# Replacing residues in a minibinder against dihydrofolate reductase

Target, dihydrofolate reductase from Bacteroidota: MIVAAAENDAIGKDNKLIWHLSDDLKRFKNLTNGHHIIMGRKTFESFPKPLPNRTHVVITRQDNYKVPEGVIVVNSLEDAIDASKKDLNPFIIGGGEIYKQALLVANKIELTRVHDSFEADTFFPKIDASIWEETSNVSHSRDEKHDYDFSFLTYIRK

Starting binder: LSKSTLRMIKKVVKRLAKEYGDSPDVSYEPYPVKGRPDLWWLVYIGDDGTKSAFIVDKDKNADEV

Predicted starting complex, target first:
Amino acid sequence: MIVAAAENDAIGKDNKLIWHLSDDLKRFKNLTNGHHIIMGRKTFESFPKPLPNRTHVVITRQDNYKVPEGVIVVNSLEDAIDASKKDLNPFIIGGGEIYKQALLVANKIELTRVHDSFEADTFFPKIDASIWEETSNVSHSRDEKHDYDFSFLTYIRK
Amino acid sequence: LSKSTLRMIKKVVKRLAKEYGDSPDVSYEPYPVKGRPDLWWLVYIGDDGTKSAFIVDKDKNADEV
């Protein structure tokens, strides 16, 4: 799983980008480039075009959902994982309902914690410390390109 | 997109073309970012046909996605 969440667990409002962090976008590309990215329909539709050099796996129950060539459409997270099984490192990239399901089955969370709170309609679930172990925590201060302090955290299932 | 936005994006594309060693007339496609009037998608198509995607801001910063 890969996600950016605020201190209040906010991840989205009205299917809009809440913050813009240049180093988080760079990290997202560096981790996901060359891999399968698993997402819900609304997340897929937030892109004007499929992201270069990633295999898109879209979860929807809509019949005859039309997608560009090379995009995989499935109707469950289980089928999305199966479609990505040749990839040694597929990523689940949201949105909120997909993240909720993914917490039951994923083995790693790459979290960007944005050190502020935002009004939101979509939230990331609480990470249960009895299940998940923090293995990395790298802090970044706000600067000219970043309006907020943030940290990159890695969690592995115990 | 506004005329001033398109002018700004063309400056970003020219800078990227110089950094990548591409011709200054490379192909590109800008798009708005939903709910963020201060941000734009930029699909950049290099001379060899390689596609890159960026988020561009009002200060001409381009973050590859």

The target site includes a loop from D14 to H20, helical residues between S22 and K29, and a stretch from S46 to R54. The binder meets it mainly with four strands. All structures and binding outcomes here are computational estimates, and none has been measured.

Replaced residues always belong to the binder. Each mutant is made from, and compared with, the running best.

## S52→R + D63→Q

S52 grazes target P52, while D63 hydrogen-bonds to target H20 and S22 and rests on S22 and L25. What happens when both grow longer?

Result: Predicted binding is stronger, and both replacements carry forward. Q63 gives up the hydrogen bonds but reaches target K26, and binder V65 gains target L25. Broader packing may outweigh the lost polar contacts, which include binder E29's salt bridge to target K49.

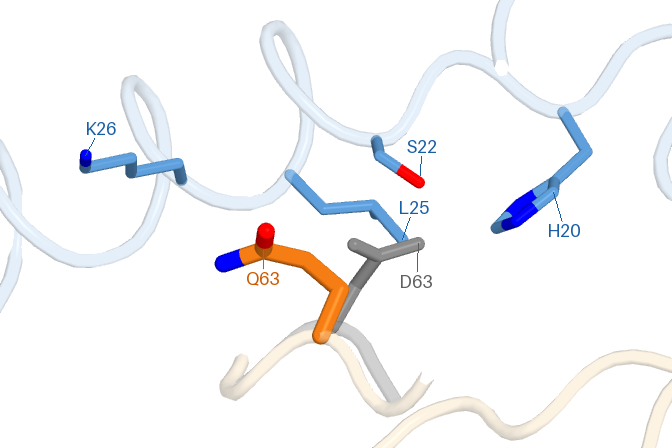
D63→Q beside target H20, S22, L25 and K26, with the old side chain gray, the new one orange and target residues blue. Each close-up shows one of several predicted models, with close polar atoms joined by dashes; the text goes by what most predictions agree on, which may be fewer bonds.

## E29→Y + Y31→Q

On the first strand, E29 skims target K49 and Y31 lies against target P48. Can the ring move to position 29?

Result: Predicted binding is much weaker, with no reliable pose, so the running best stays. Losing the acid near the lysine, or the ring on the proline, could be responsible.

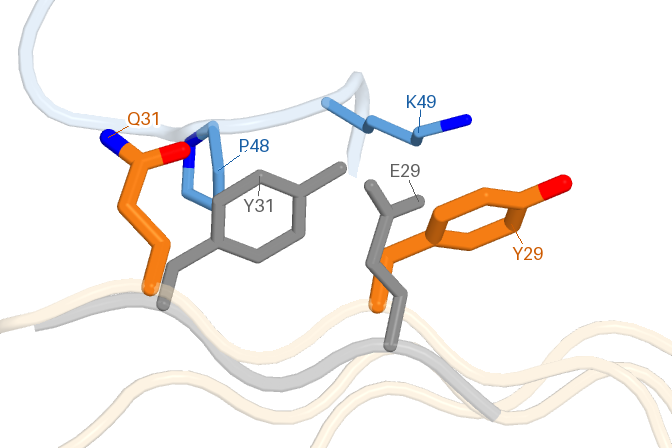
E29→Y and Y31→Q with target P48 and K49.

## Q63→H + E64→H

Q63 contacts target S22, L25 and K26, and E64 forms a salt bridge with target K29. How do two histidines fare?

Result: This mutant cannot be placed confidently, and predicted binding is far weaker. Mostly neutral histidine is probably a poor substitute for an acid facing lysine, though either replacement may contribute.

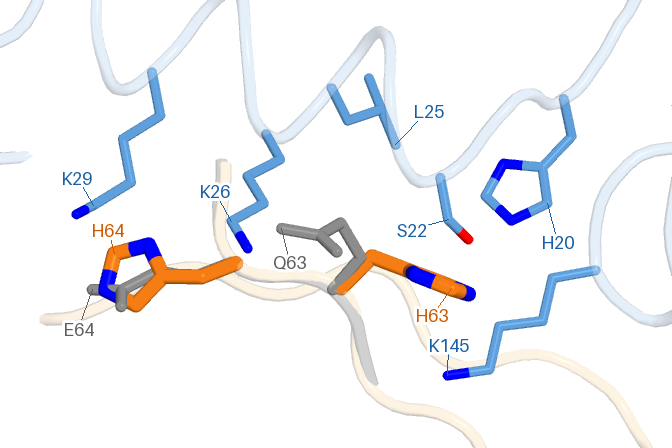
Q63→H and E64→H near target S22, L25, K26 and K29.

## Y31→F + K34→I

Y31 sits on target P48, and loop residue K34 brushes target D14 through L17. What does removing a hydroxyl and a charge do?

Result: Predicted binding is essentially unchanged, and neither replacement is kept. F31 contacts target P48 and K49, suggesting the hydroxyl is dispensable, while I34 stays peripheral.

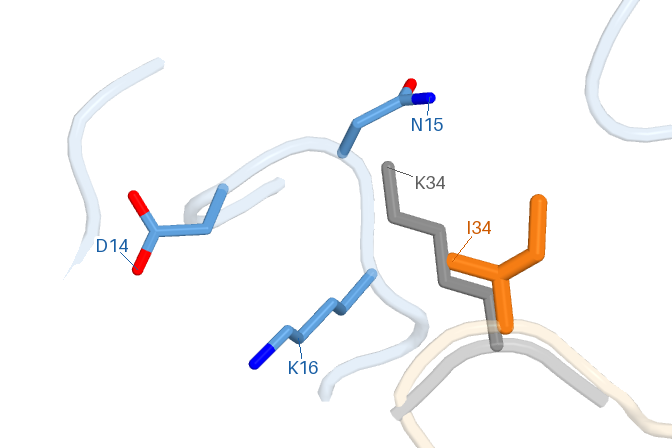
K34→I beside target D14, N15 and K16.

## G35→E + W41→Y + Q63→M

G35 just reaches target K16, W41 covers target F47, P48 and L51, and Q63 meets the target helix. What follows from replacing all three?

Result: Predicted binding becomes much weaker, and no dependable pose emerges. Tyrosine may cover the nonpolar patch less well than tryptophan, but the other replacements are also suspects.

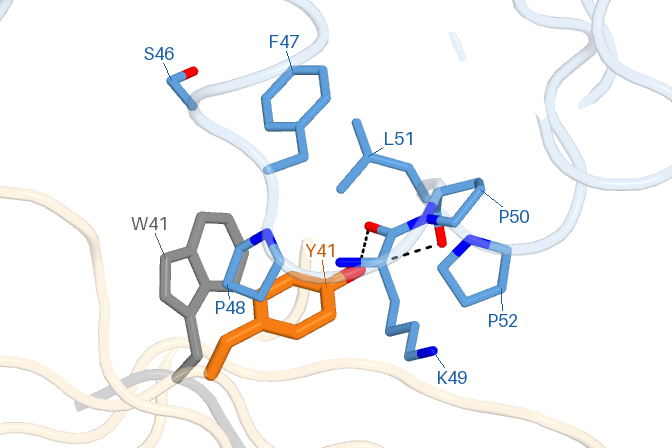
W41→Y with target F47, P48, L51 and their neighbours.

## A53→M + V65→I

A53 touches target P52. Terminal V65 contacts target L25, F28 and L51, with a backbone hydrogen bond to target R54. Is there room for larger nonpolar side chains?

Result: The pair gives stronger predicted binding and joins the running best. M53 spreads over target P48, K49, L51 and P52, plausibly filling space alanine leaves empty. I65 retains only F28 and R54, and binder W41 loses target L51.

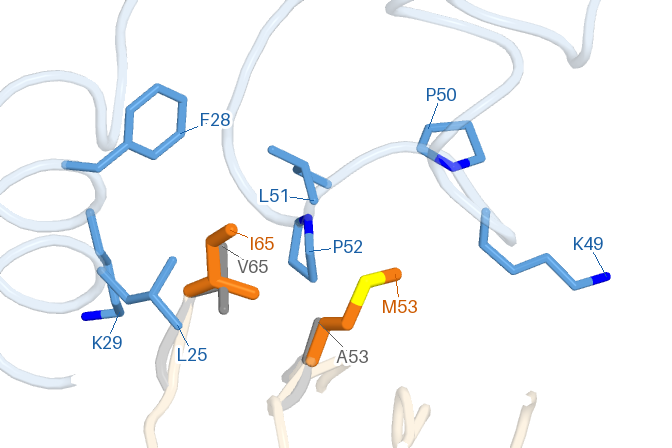
A53→M and V65→I among target F28, K49, L51 and P52.

## R52→A + I65→T

R52 has only glancing contact with target P52, while I65 leans on target F28 and bonds to R54. How do smaller residues compare?

Result: Predicted binding is weaker, so the mutant is dropped. T65 keeps the backbone bond but loses F28, probably because its hydroxyl suits an aromatic neighbour poorly. Binder K51 also leaves target P52.

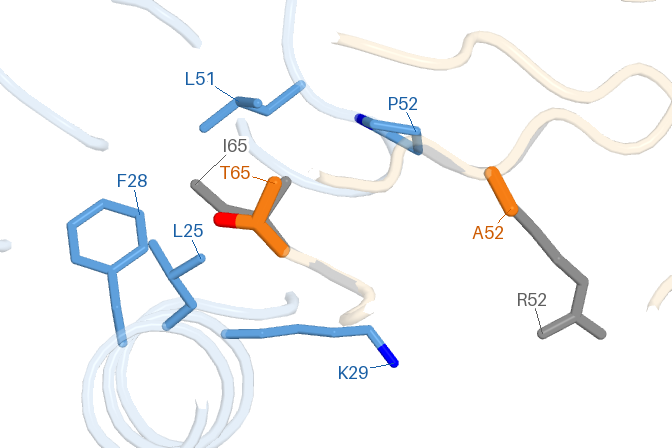
R52→A and I65→T with target F28, L51 and P52.

## Y31→I + V43→I + I65→T

Y31 rests on target P48, V43 on target K49 and I65 on target F28. What if all three take new beta-branched side chains?

Result: Much weaker binding is predicted. Both isoleucines keep their partners, and binder E29 regains its bridge to target K49, but T65 again loses F28. Binder K51 and M53 also shed contacts, and the missing ring at 31 may add to the cost.

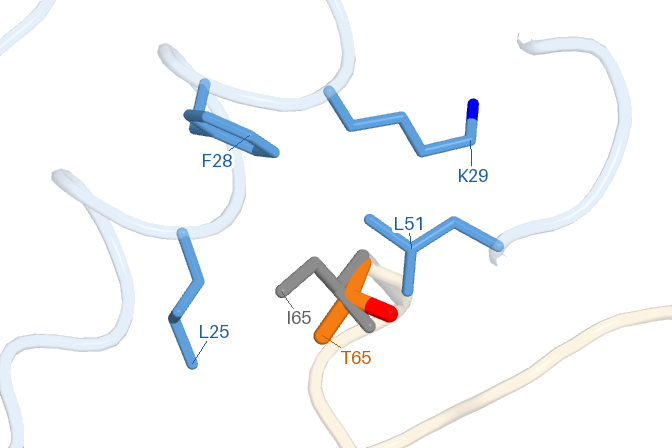
I65→T near target L25, F28, K29 and L51.

## K34→I + E64→R + I65→V

Here K34 hydrogen-bonds to the backbone of target D14 and touches K16. E64 lies against target K29, and I65 against target F28. What does this combination do?

Result: Predicted binding is far weaker, without a trustworthy pose. I34 and V65 have each been tolerated before, which casts suspicion on R64, whose positive charge may repel target K29.

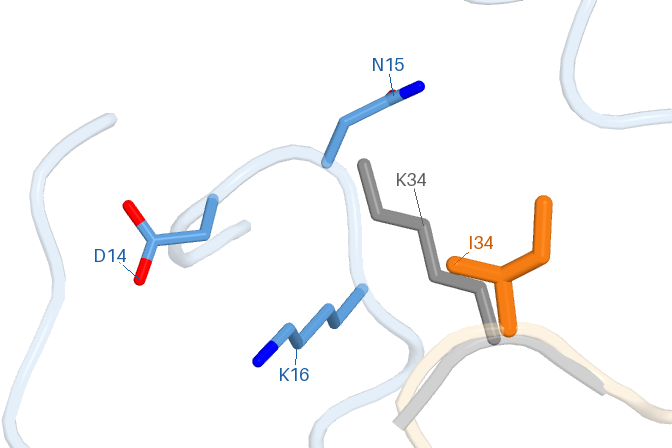
K34→I next to target D14, N15 and K16.

## R52→M + N61→F

R52 and N61 make only faint contact, with target P52 and K145 respectively. Do nonpolar replacements matter here?

Result: Predicted binding stays about level, and the running best stands. F61 settles against target K145 while M52 remains marginal, so an added contact need not bring a gain.

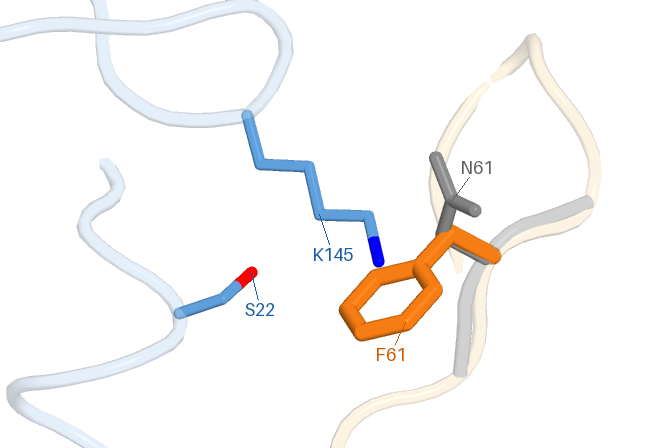
N61→F with target S22 and K145.

## V43→F + I45→K

On the second strand, V43 contacts target K49, and I45 has no lasting partner. What do a ring and a positive charge bring?

Result: Predicted binding is stronger, and both are retained. F43 lies against target K49, perhaps covering more of its hydrocarbon stem, and binder E29 bridges to that lysine again. K45 stays clear of the target. The gain comes despite binder M53 losing target P48 and L51, and binder K34 losing target K16.

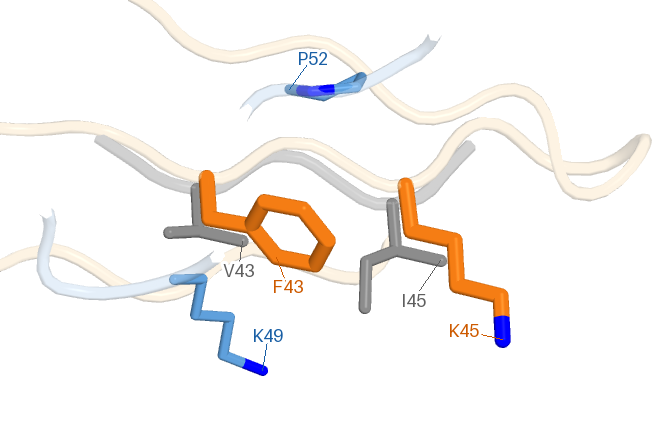
V43→F and I45→K near target K49 and P52.

## L1→M + S27→K + K51→E

Neither L1 nor S27 touches the target consistently, while K51 rests on target P52. What comes of this trio, with its charge reversal?

Result: With stronger predicted binding, this mutant becomes the running best. E51 still meets P52 and the other two remain out of contact, so contacts do not explain the gain. An acid might suit this lysine-rich site.

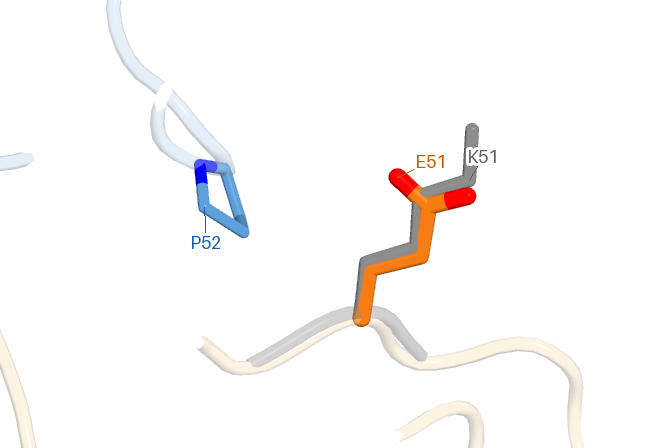
K51→E beside target P52.

## F43→V + Q63→Y

F43 lies on target K49, and Q63 spans target S22, L25 and K26. What if one ring goes and another arrives?

Result: Predicted binding turns weaker, and neither is adopted. V43 still touches K49, but Y63 trades L25 and K26 for target H20, which binder I55 loses. Reduced helix coverage may contribute, despite new contacts with target D14, L17 and P48.

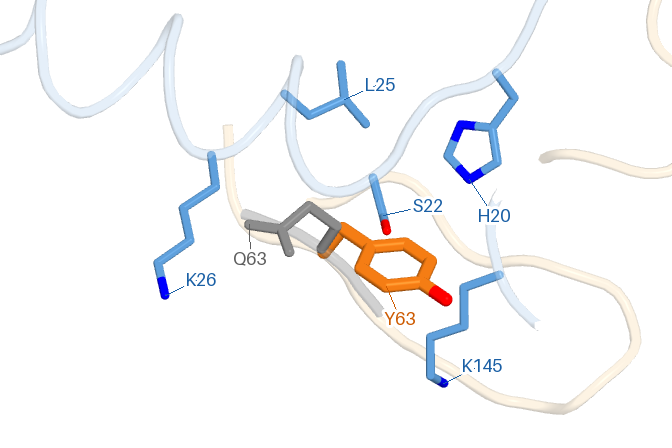
Q63→Y among target H20, S22, L25 and K26.

## E29→L + E51→H

E29 pairs with target K49, and E51 touches target P52. How does the binder fare without these acids?

Result: Predicted binding is much weaker. L29 cannot form the salt bridge and scarcely reaches K49, while H51 keeps P52. Lost charge attraction is a likely cause.

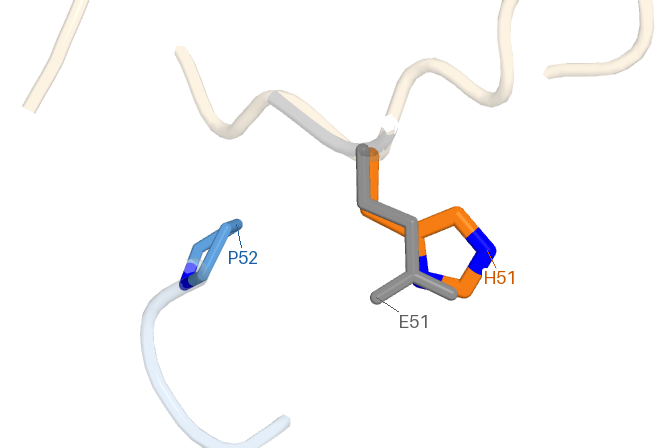
E51→H beside target P52.

## F43→D + R52→G + I65→M

F43 contacts target K49, R52 grazes target P52, and I65 meets target F28 and R54. What do an acid, a glycine and a methionine do?

Result: The mutant is set aside with weaker predicted binding. D43 bridges to target K49, but binder E29's bridge disappears and binder K45 sits near that like charge. M65 adds target L25, yet glycine may loosen the third strand.

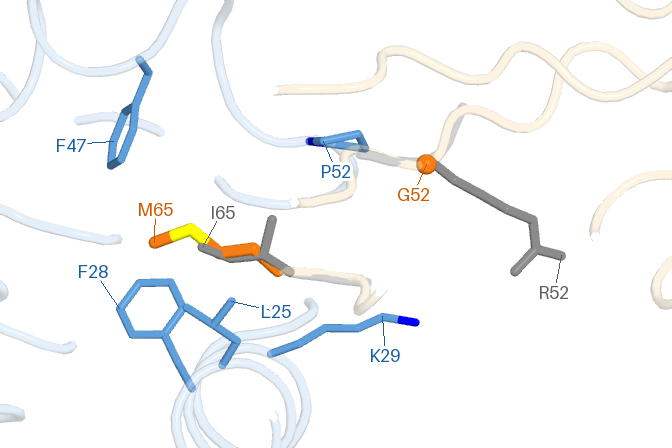
R52→G and I65→M with target L25, F28 and P52.

## E51→V + Q63→D

E51 rests on target P52, and Q63 on target S22, L25 and K26. What happens when valine accompanies the original aspartate?

Result: Weaker binding is predicted. V51 keeps P52, and D63 recovers its hydrogen bonds to target H20 and S22 but loses K26. Binder E64 also loses its bridge to target K29. Glutamine's longer reach may matter more than those hydrogen bonds.

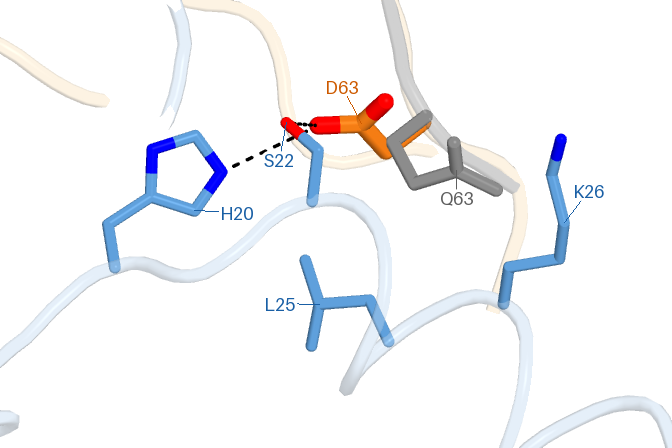
Q63→D near target H20, S22, L25 and K26.

## E29→H + Y31→M

E29 forms a salt bridge with target K49, and Y31 covers target P48. Can histidine and methionine do these jobs?

Result: Predicted binding comes out weaker. M31 still touches P48, but H29 has no stable partner, and binder W41 loses target F47. The acid, the ring or both seem useful here.

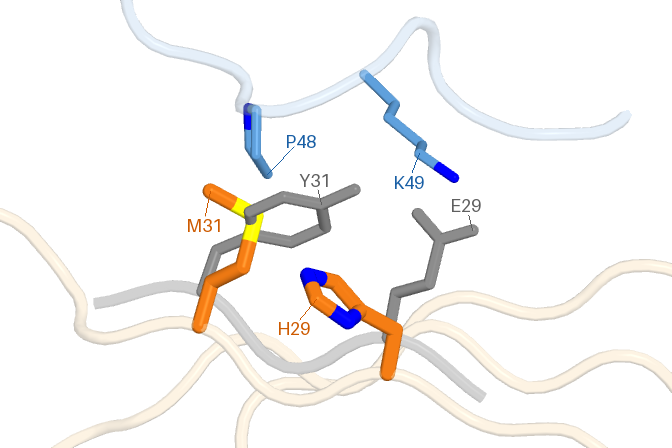
E29→H and Y31→M with target P48 and K49.

## L39→V + I55→N

L39 contacts target H20, and I55 contacts target H20 and L25. How does a smaller, more polar pair perform?

Result: Predicted binding is weaker, leaving the running best in place. Both keep their partners, and N55 adds a hydrogen bond to H20. That bond may not repay the cost of burying an amide beside leucine, or of shortening position 39.

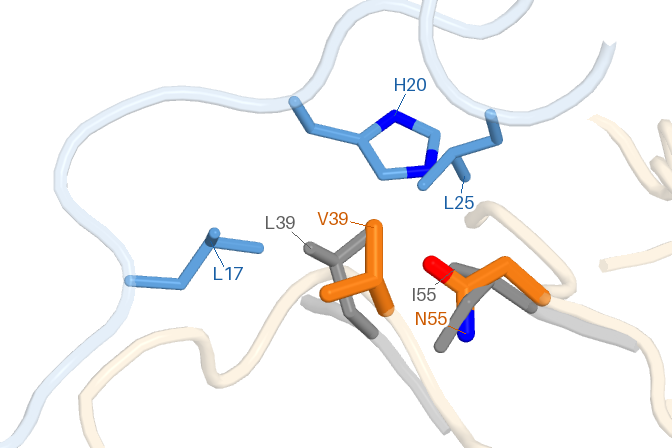
L39→V and I55→N near target L17, H20 and L25.

## What this target wants from a binder

The overall best design: MSKSTLRMIKKVVKRLAKEYGDSPDVKYEPYPVKGRPDLWWLFYKGDDGTERMFIVDKDKNAQEI

It carries L1→M + S27→K + V43→F + I45→K + K51→E + S52→R + A53→M + D63→Q + V65→I. Its predicted binding is far stronger than the starting binder's, and its interface is modelled with confidence.

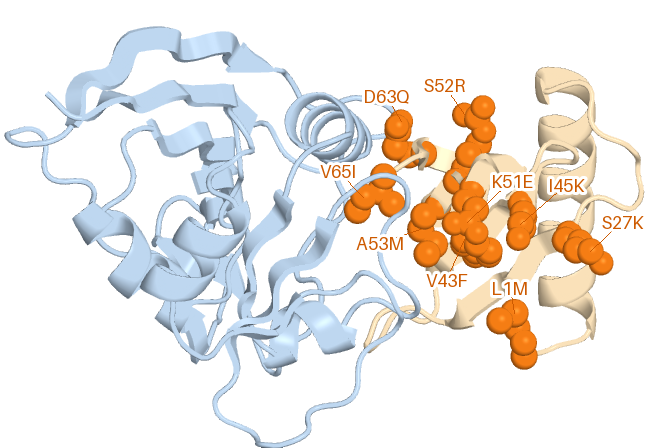
The final complex, with the target pale blue, the binder pale orange and side chains that differ from the start as orange spheres.

Because replacements always come in groups, individual preferences are inferences. The predictions favor aromatic binder residues at 31, 41 and 43, covering target F47, P48 and K49, with M53 on target P52. They favor nonpolar L39 and I55 over target H20 and L25, and a nonpolar residue at 65 against target F28, its backbone bonded to target R54.

Around this packing, they favor acids at binder 29 and 64, facing target K49 and K29, glutamine at 63 along the helix, and tentatively glutamate at 51. They argue against removing those acids, placing a positive charge at 64, or making 55 or 65 polar. At this site, a new hydrogen bond or salt bridge appears to be a poor trade for nonpolar coverage.